# Side-chain swaps in a nanobody designed against archaeal Cas2

The target is the CRISPR-associated endoribonuclease Cas2, from Archaea.

Target sequence: MYVIIVYDVNVERVNQVKKFLRRYLTWIQNSVFEGELSEADLEEVKLGLSDIIDGSEDMVVIYRLPSNRSLKKDVLGIDKSCSSEII

Starting nanobody, numbered sequentially along the chain: QVQLVESGGGLVQAGGSLRLSCAASGRNFTVLLLGWFRQAPGKERDIVAAILWSNGNAYYADSVKGRFTISRDNAKNTVYLQMNSLKPEDTAVYYCNAIVYDLDRDRLEDSWGQGTQVTVSS

Folding the sequences together gives this model.
């Protein structure tokens, strides 16, 4: 599955969150990571984040999308190459 | 303090089209991520499509890929969902969700719209 993770984490923990997420996902911008995960990897990410964040003040939002991995193989007619959002 | 207003829902026959809009309004904010979700009666709210604001990358659920198109208007902080080839299975309340950075409060907000009904008759 493809995931997008957006977070708001206290400065004391933010570098630890970034270091942890880099093991699984691609950094896109401040507070945003994305990439393909298995169900098992997503569970590991959730558990690892729970160990790092303070649930009373930190926030993590996870968009879980059905796989977009075939996008390049299926790019005919719908995903216009001149407006490719992945490349 | 960001508010989301959805519009464009309604009743349509199978094979028809609808265009949903989600306008984000408020003071001094930046949109990071915006998504369309849907919820049928007795079901969980599921993601349909999302757009990452910084680069315009669009993402789709497999059930709607090739039929639905998400797009944005950066100047208006508005996102559109063009829904083509609609099926009765697409019947749901459609919700807009935005993850925004509130520059006045220096924090993220997770905002939801009130929803717009889409009904696809056979």
């Amino acid at each position: 599955m493809y995931v997008i993770i957006v977070y708001d984490v206290n400065v004391e923990r933010v570098n630890q969150v970034k270091k942890f997420l880099r093991r699984y996902l691609t950094w896109i911008q401040n507070s945003v990571f994305e990439g393909e995960l298995s169900e098992a990897d997503l569970e590991e990410v959730k558990l690892g984040l729970s160990d790092i964040i303070d649930g009373s003040e930190d926030m993590v939002v996870i968009y879980r999308l059905p796989s977009n991995r075939s996008l390049k193989k299926d790019v005919l007619g719908i995903d216009k190459s001149c407006s490719s959002e992945i490349i | 303090q960001v508010q989301l207003v959805e519009s464009g829902g309604g009743l349509v026959q199978a094979g028809g089209s609808l265009r949903l809009s989600c306008a984000a309004s408020g003071r001094n904010f930046t949109v990071l991520l915006l998504g369309w979700f849907r919820q049928a009666p007795g079901k969980e709210r599921d993601i349909v499509a999302a757009i990452l604001w910084s680069n315009g990358n669009a993402y789709y659920a497999d059930s709607v890929k090739g039929r639905f198109t998400i797009s944005r208007d950066n100047a208006k902080n508005t996102v559109y969902l063009q829904m083509n080839s609609l099926k009765p299975e697409d019947t749901a309340v459609y919700y807009c969700n935005a993850i925004v950075y509130d520059l006045d409060r220096d924090r993220l907000e997770d905002s939801w719209g009130q929803g717009t009904q889409v009904t696809v008759s056979s």

All structures and binding outcomes here are computer predictions based on a modelled interface, not measurements.

## Variant 1: Y59H/D110V

Y59H in CDR2, together with D110V in CDR3, is predicted to impair binding. In the starting design, binder Y59 packs against target Y2, I4, E34 and L65 and hydrogen-bonds to E34, while binder D110 only grazes target M59 and V61. The variant has no reliable pose. The smaller histidine may be unable to cover the tyrosine's patch, but the two effects cannot be separated. The starting design stays.

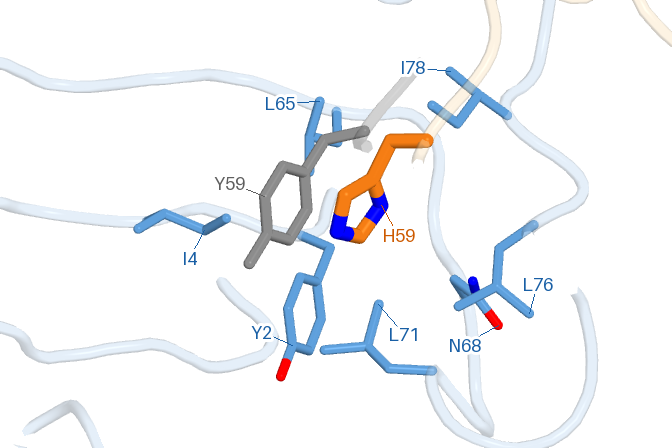
Y59H near target Y2, I4 and L65, with the old side chain gray, the new one orange and target residues blue. Each close-up shows one of several predicted models, with close polar atoms joined by dashes; the text follows the consensus of the predictions, so the two can differ.

## Variant 2: L108K/D110N

Two CDR3 swaps, L108K/D110N, are predicted to improve binding. Binder L108 lies against target V6, Y7, D8 and M59. Lysine keeps the backbone hydrogen bond to D8 and adds a salt bridge with it, plus a hydrogen bond to target S31. Binder N110, like the aspartate, hardly reaches target M59 and V61. A more positive loop plausibly suits the acidic D8, though either swap could contribute. This becomes the best design so far.

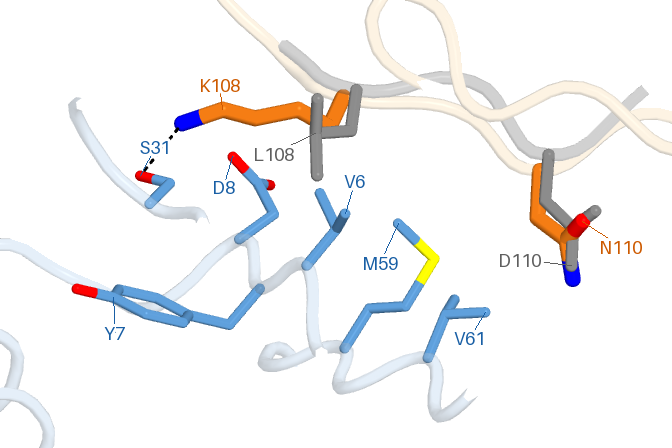
L108K/D110N with target V6, Y7, D8, S31, M59 and V61.

## Variant 3: L34A

Predicted binding improves with L34A in CDR1, and the swap is carried forward. Both leucine and alanine make only marginal contact with target Y63, so direct contacts do not explain the gain.

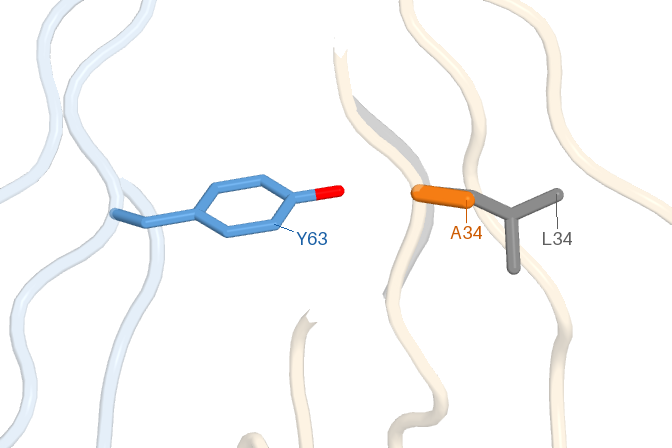
L34A near target Y63, with the old binder laid onto the new pose.

## Variant 4: L32F/N110D

Combining L32F in CDR1 with N110D in CDR3 is predicted to impair binding severely. Binder L32 skims target V6 and Q29, whereas phenylalanine packs on target V32. Binder N110, in the model of the best design so far, packs on target M59 and D79 and hydrogen-bonds to K73, D79, K80 and S81. Aspartate retains only a slight touch on M59. Repulsion from D79 or the bulk of the new ring could be responsible, and neither swap is kept.

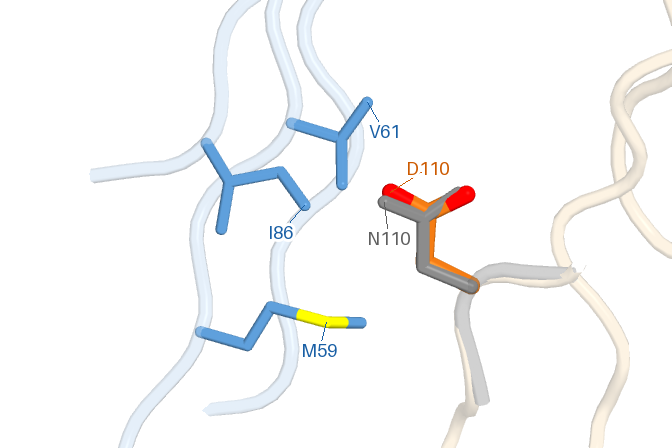
N110D near target M59, V61 and I86, with the old binder laid onto the new pose.

## Variant 5: L33F

The CDR1 swap L33F is predicted to impair binding sharply and is discarded. Binder L33 nestles among target I4, V6 and Y63, all on strands. With phenylalanine, no dependable pose emerges. Since both side chains are hydrophobic, the likely problem is fitting a larger, rigid ring into that space.

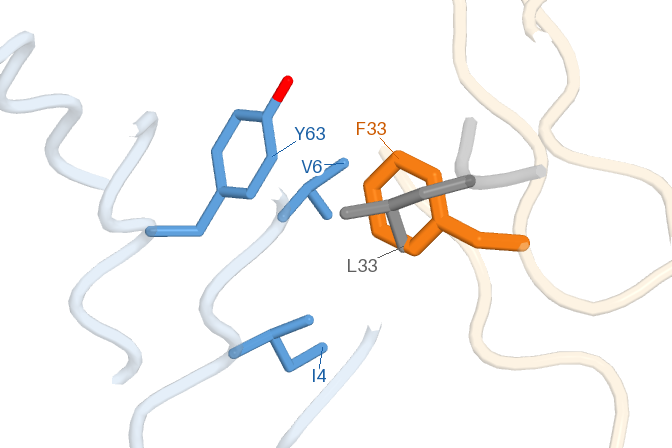
L33F with target I4, V6 and Y63.

## Variant 6: I99V/E109S

I99V/E109S, both in CDR3, is predicted to improve binding and becomes the best design so far. Valine preserves the isoleucine's packing on target V6 and V61. Binder E109 only brushes target M59 and K80, while serine packs against K80. Nearby, binder R107 gains a salt bridge with target D8 and binder N97 packs on target Y63, although binder N110 lets go of target D79. Smaller side chains may let the loop settle more closely, but neither swap can be credited alone.

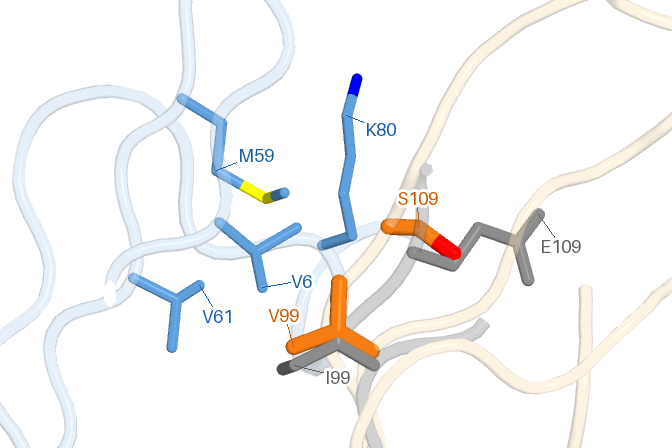
I99V/E109S with target V6, M59, V61 and K80.

## Variant 7: G35S/L52I

A large impairment of binding is predicted for G35S in CDR1 paired with L52I in CDR2. The backbone hydrogen bond from binder G35 to target Y63 disappears, and binder A50 and N97 also stop packing on that tyrosine. Position 52 remains in loose contact around target I28 and E34. Even serine's small side chain may crowd Y63, though L52I could share the blame. Both swaps are dropped.

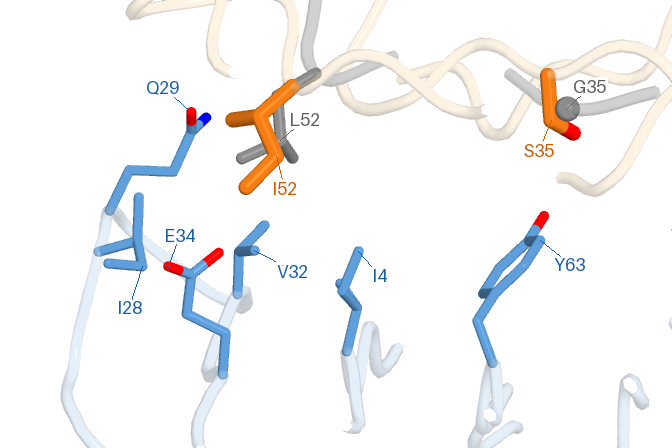
G35S/L52I with target I4, I28, Q29, V32, E34 and Y63.

## Variant 8: K108L

Restoring the CDR3 leucine with K108L is predicted to impair binding. Leucine keeps the backbone hydrogen bond to target D8 and packs on D8 and M59, but it cannot form lysine's salt bridge with D8 or hydrogen bond to target S31. The pose shifts, and binder V99 leaves target V6. This single swap suggests that the site prefers a long side chain with a polar, positive tip. Lysine stays.

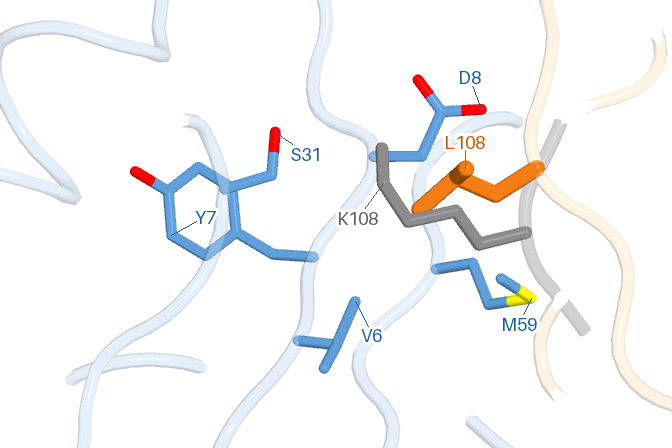
K108L with target V6, Y7, D8, S31 and M59.

## Variant 9: L52F

L52F in CDR2 is predicted to impair binding greatly and is not retained. Binder L52 lightly touches target I4, I28, V32 and E34, and phenylalanine packs more firmly on I4 and V32. However, binder L33 loses target V6, and binder K108 loses its backbone hydrogen bond to target D8. The ring seems to gain local contact at the expense of the fit elsewhere.

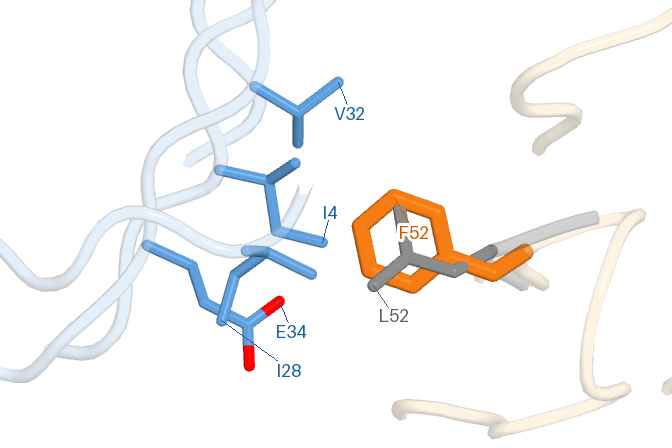
L52F with target I4, I28, V32 and E34.

## Variant 10: A34L/Y59E

With A34L in CDR1 and Y59E in CDR2, the prediction is impaired binding. Position 34 still only grazes target Y63. Glutamate at 59 keeps contact with target Y2 and L65 but loses the packing on I4 and the hydrogen bond to E34, and the pose moves. An acid is probably a poor neighbor for E34, yet A34L also undoes an earlier gain, so the cause is unresolved. Neither swap is adopted.

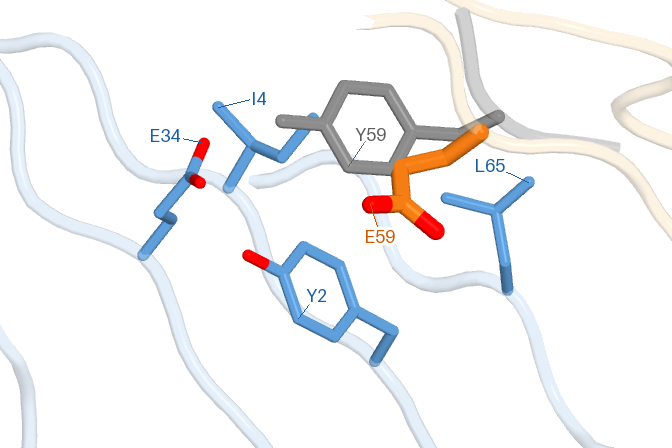
Y59E with target Y2, I4, E34 and L65.

## Variant 11: N97I

Binding is predicted to be strongly impaired by N97I in CDR3. Binder N97 hydrogen-bonds to target Y63 through both backbone and side chain, and packs on Y63 and K73. The isoleucine variant yields no trustworthy pose, perhaps because a branched hydrocarbon cannot replace the amide's hydrogen bond. Asparagine is retained.

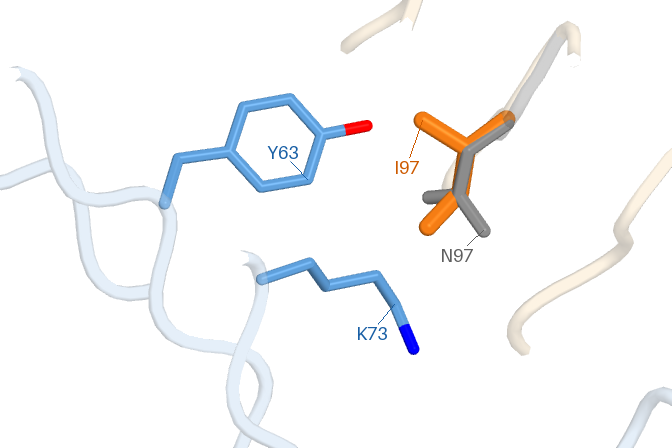
N97I near target Y63 and K73, with the variant laid onto the earlier design's pose.

## Variant 12: R107N/S109D

The CDR3 pair R107N/S109D is predicted to impair binding and is set aside. Binder R107 forms a salt bridge with target D8 and a hydrogen bond to the backbone of target E57, despite lying near the positive target K80. The shorter asparagine scarcely reaches D8. Aspartate at 109 gives up serine's packing on K80, and the pose shifts. Both swaps make the loop more negative, which may suit D8 poorly.

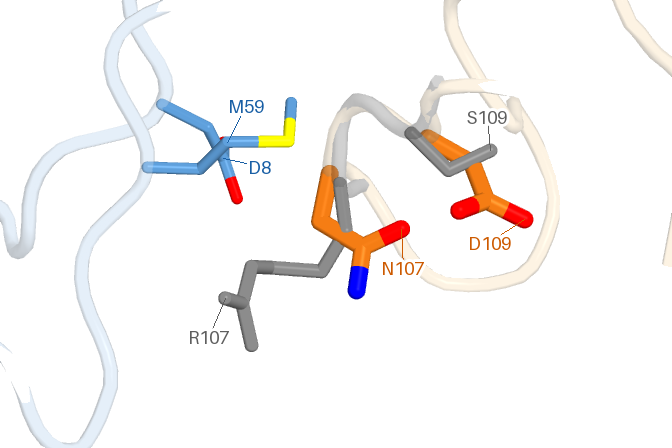
R107N/S109D near target D8 and M59, with the old binder laid onto the new pose.

## Variant 13: L32V

L32V in CDR1 is predicted to improve binding, giving a new best design so far. Where leucine only skims target V6 and Q29, the shorter valine packs on V6. In the adjusted pose, binder D62 hydrogen-bonds to target S67, and binder K108 packs on V6 and hydrogen-bonds to the backbone of target Y7. K108 loses its salt bridge with target D8, so that pairing appears dispensable. A compact side chain may allow closer seating.

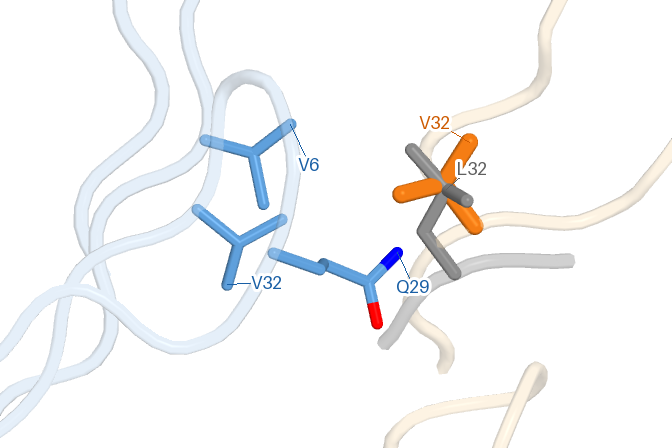
L32V with target V6, Q29 and V32.

## Variant 14: A50Y

The model predicts heavily impaired binding for A50Y in CDR2. Tyrosine packs on target Y63, as alanine does, but the pose shifts. Binder G35 loses its backbone hydrogen bond to Y63, binder L33 loses target I4, and binder V32 loses target V6. There is apparently too little room here for a ring, and alanine stays.

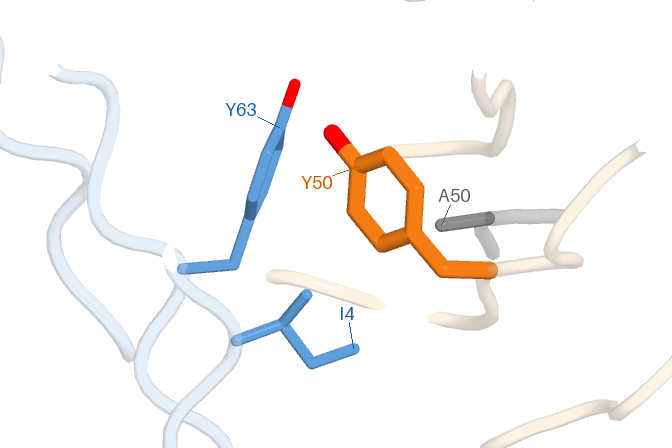
A50Y with target I4 and Y63.

## Variant 15: S54I/K108L

S54I in CDR2, combined with K108L in CDR3, is predicted to impair binding substantially. Isoleucine replaces serine's hydrogen bond to target Q29 with packing alone. Leucine at 108 packs on target Y7, D8 and M59 but forfeits the hydrogen bonds to S31 and the Y7 backbone, and the pose shifts. K108L is already unfavorable alone in variant 8, so the share due to S54I is uncertain. Both are rejected.

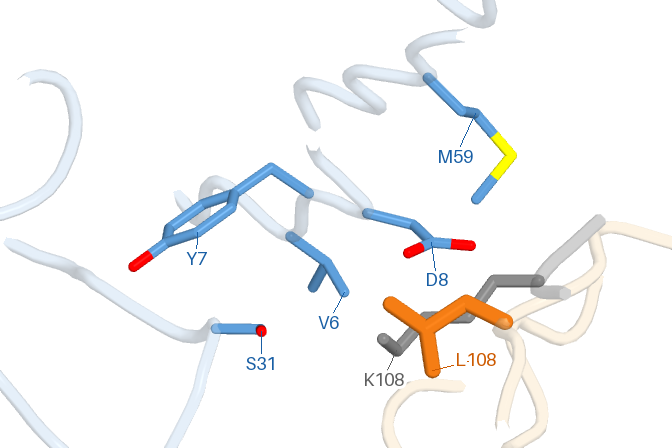
K108L with target V6, Y7, D8, S31 and M59.

## Variant 16: L33S

Predicted binding is badly impaired by L33S in CDR1. Serine hydrogen-bonds to target Y63 but gives up leucine's packing on target I4, V6 and Y63, and the nanobody adopts a different pose. Taken with L33F, this suggests that the site needs a hydrophobic side chain of intermediate size. Leucine remains.

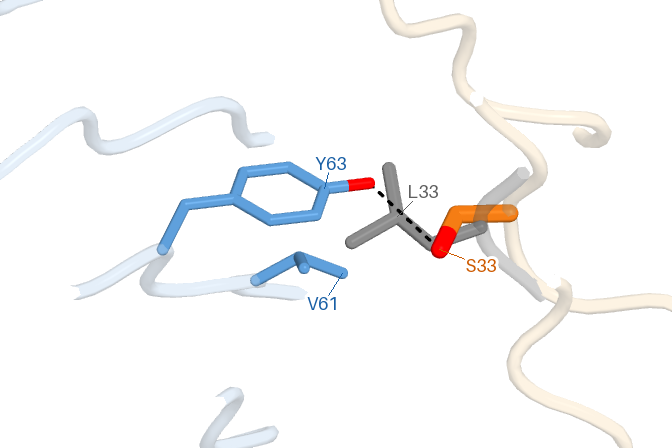
L33S near target V61 and Y63, with the old binder laid onto the new pose.

## Variant 17: Y59F/N97D

Y59F in CDR2 and N97D in CDR3 are together predicted to impair binding severely. Phenylalanine keeps all of tyrosine's packing partners but lacks the hydroxyl that bonds to target E34. Aspartate retains a side-chain hydrogen bond to target Y63 and adds a salt bridge with target K73, yet the backbone bond to Y63 is lost as the pose shifts. Either missing hydrogen bond could matter, and neither swap is carried forward.

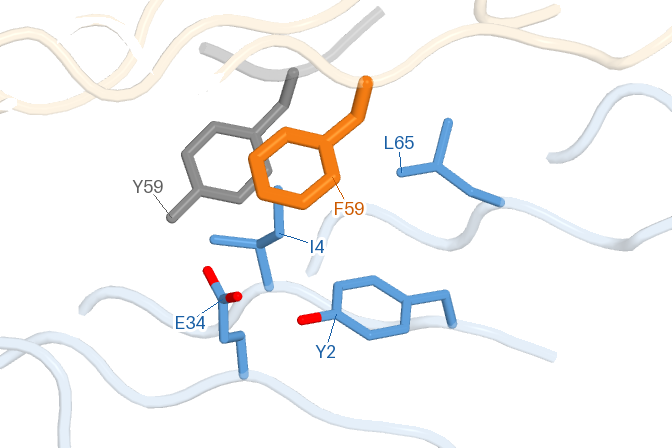
Y59F with target Y2, I4, E34 and L65.

## Variant 18: N97Q

For N97Q in CDR3, a steep impairment of binding is predicted. Glutamine still packs on and hydrogen-bonds to target Y63, but the backbone bond to it is gone. The pose shifts, separating binder V99 from target V6 and binder D62 from its hydrogen-bond partner, target S67. Because the amide is preserved, the extra methylene probably upsets the spacing. Asparagine stays.

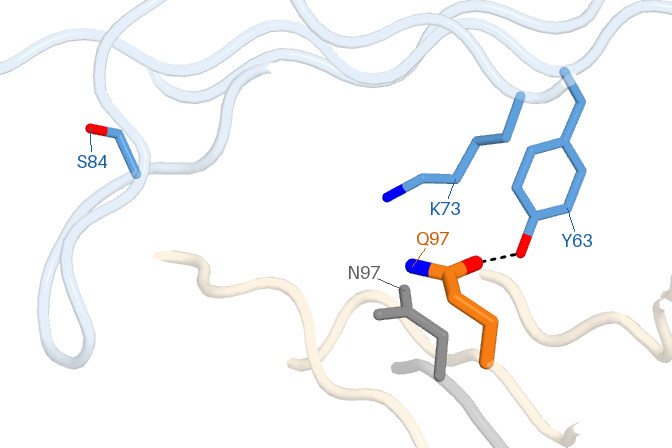
N97Q with target Y63, K73 and S84.

## Variant 19: Y101R

Y101R in CDR3 is predicted to leave binding essentially unchanged. Neither tyrosine nor arginine makes a persistent target contact, which probably explains the tolerance. The swap is not adopted.

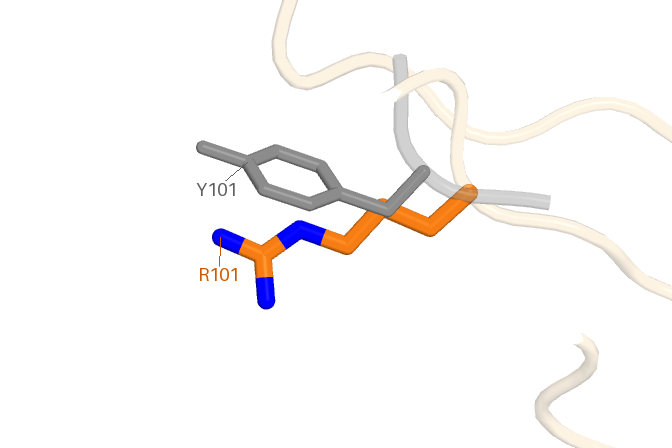
Y101R, with no target residue close enough to be drawn.

## The overall best design and what the target favors

The best design is variant 13, which carries L32V/L34A/I99V/L108K/E109S/D110N. Its interface is modelled with confidence, and it is predicted to bind far better than the starting nanobody.

Final sequence: QVQLVESGGGLVQAGGSLRLSCAASGRNFTVVLAGWFRQAPGKERDIVAAILWSNGNAYYADSVKGRFTISRDNAKNTVYLQMNSLKPEDTAVYYCNAVVYDLDRDRKSNSWGQGTQVTVSS

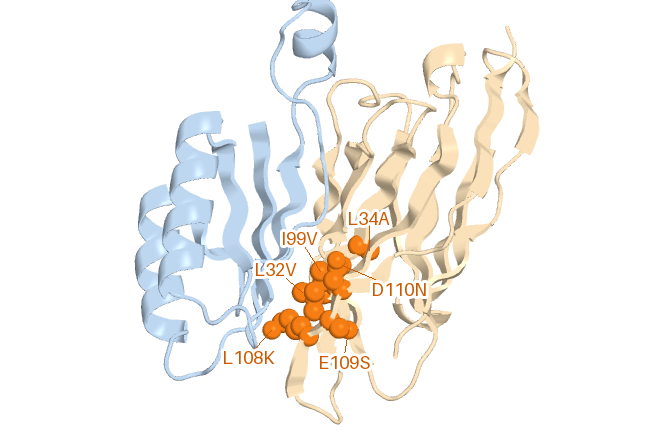
The final complex, with the target pale blue, the binder pale orange and side chains that differ from the start as orange spheres.

The predictions favor a close fit to the strand surface formed by target I4, V6, V61 and Y63. Binder L33 supplies a medium-sized hydrophobic side chain, supported by compact valines at 32 and 99. Around target Y63, small G35 and A50 sit alongside framework F37 and I47, while N97 provides a short, neutral amide and a backbone hydrogen bond. Alanine is also preferred to leucine at binder position 34.

Toward the edges, the predictions favor polar partners: binder K108 for target S31 and the Y7 backbone, R107 for target D8, and S54 for target Q29. Binder Y59 combines a ring for target Y2, I4 and L65 with a hydroxyl for E34. The evidence for positions 35, 54, 59 and 107 is less certain because it comes only from paired swaps.

The predictions disfavor aromatic rings at binder positions 33, 50 and 52, serine at 33, leucine at 108, and every tested replacement of N97. Acids at 109 and 110 also appear unhelpful, although neither is tested alone. A new local contact seems to be a poor trade whenever it disturbs the packing on target V6 or the backbone hydrogen bonds to target Y63.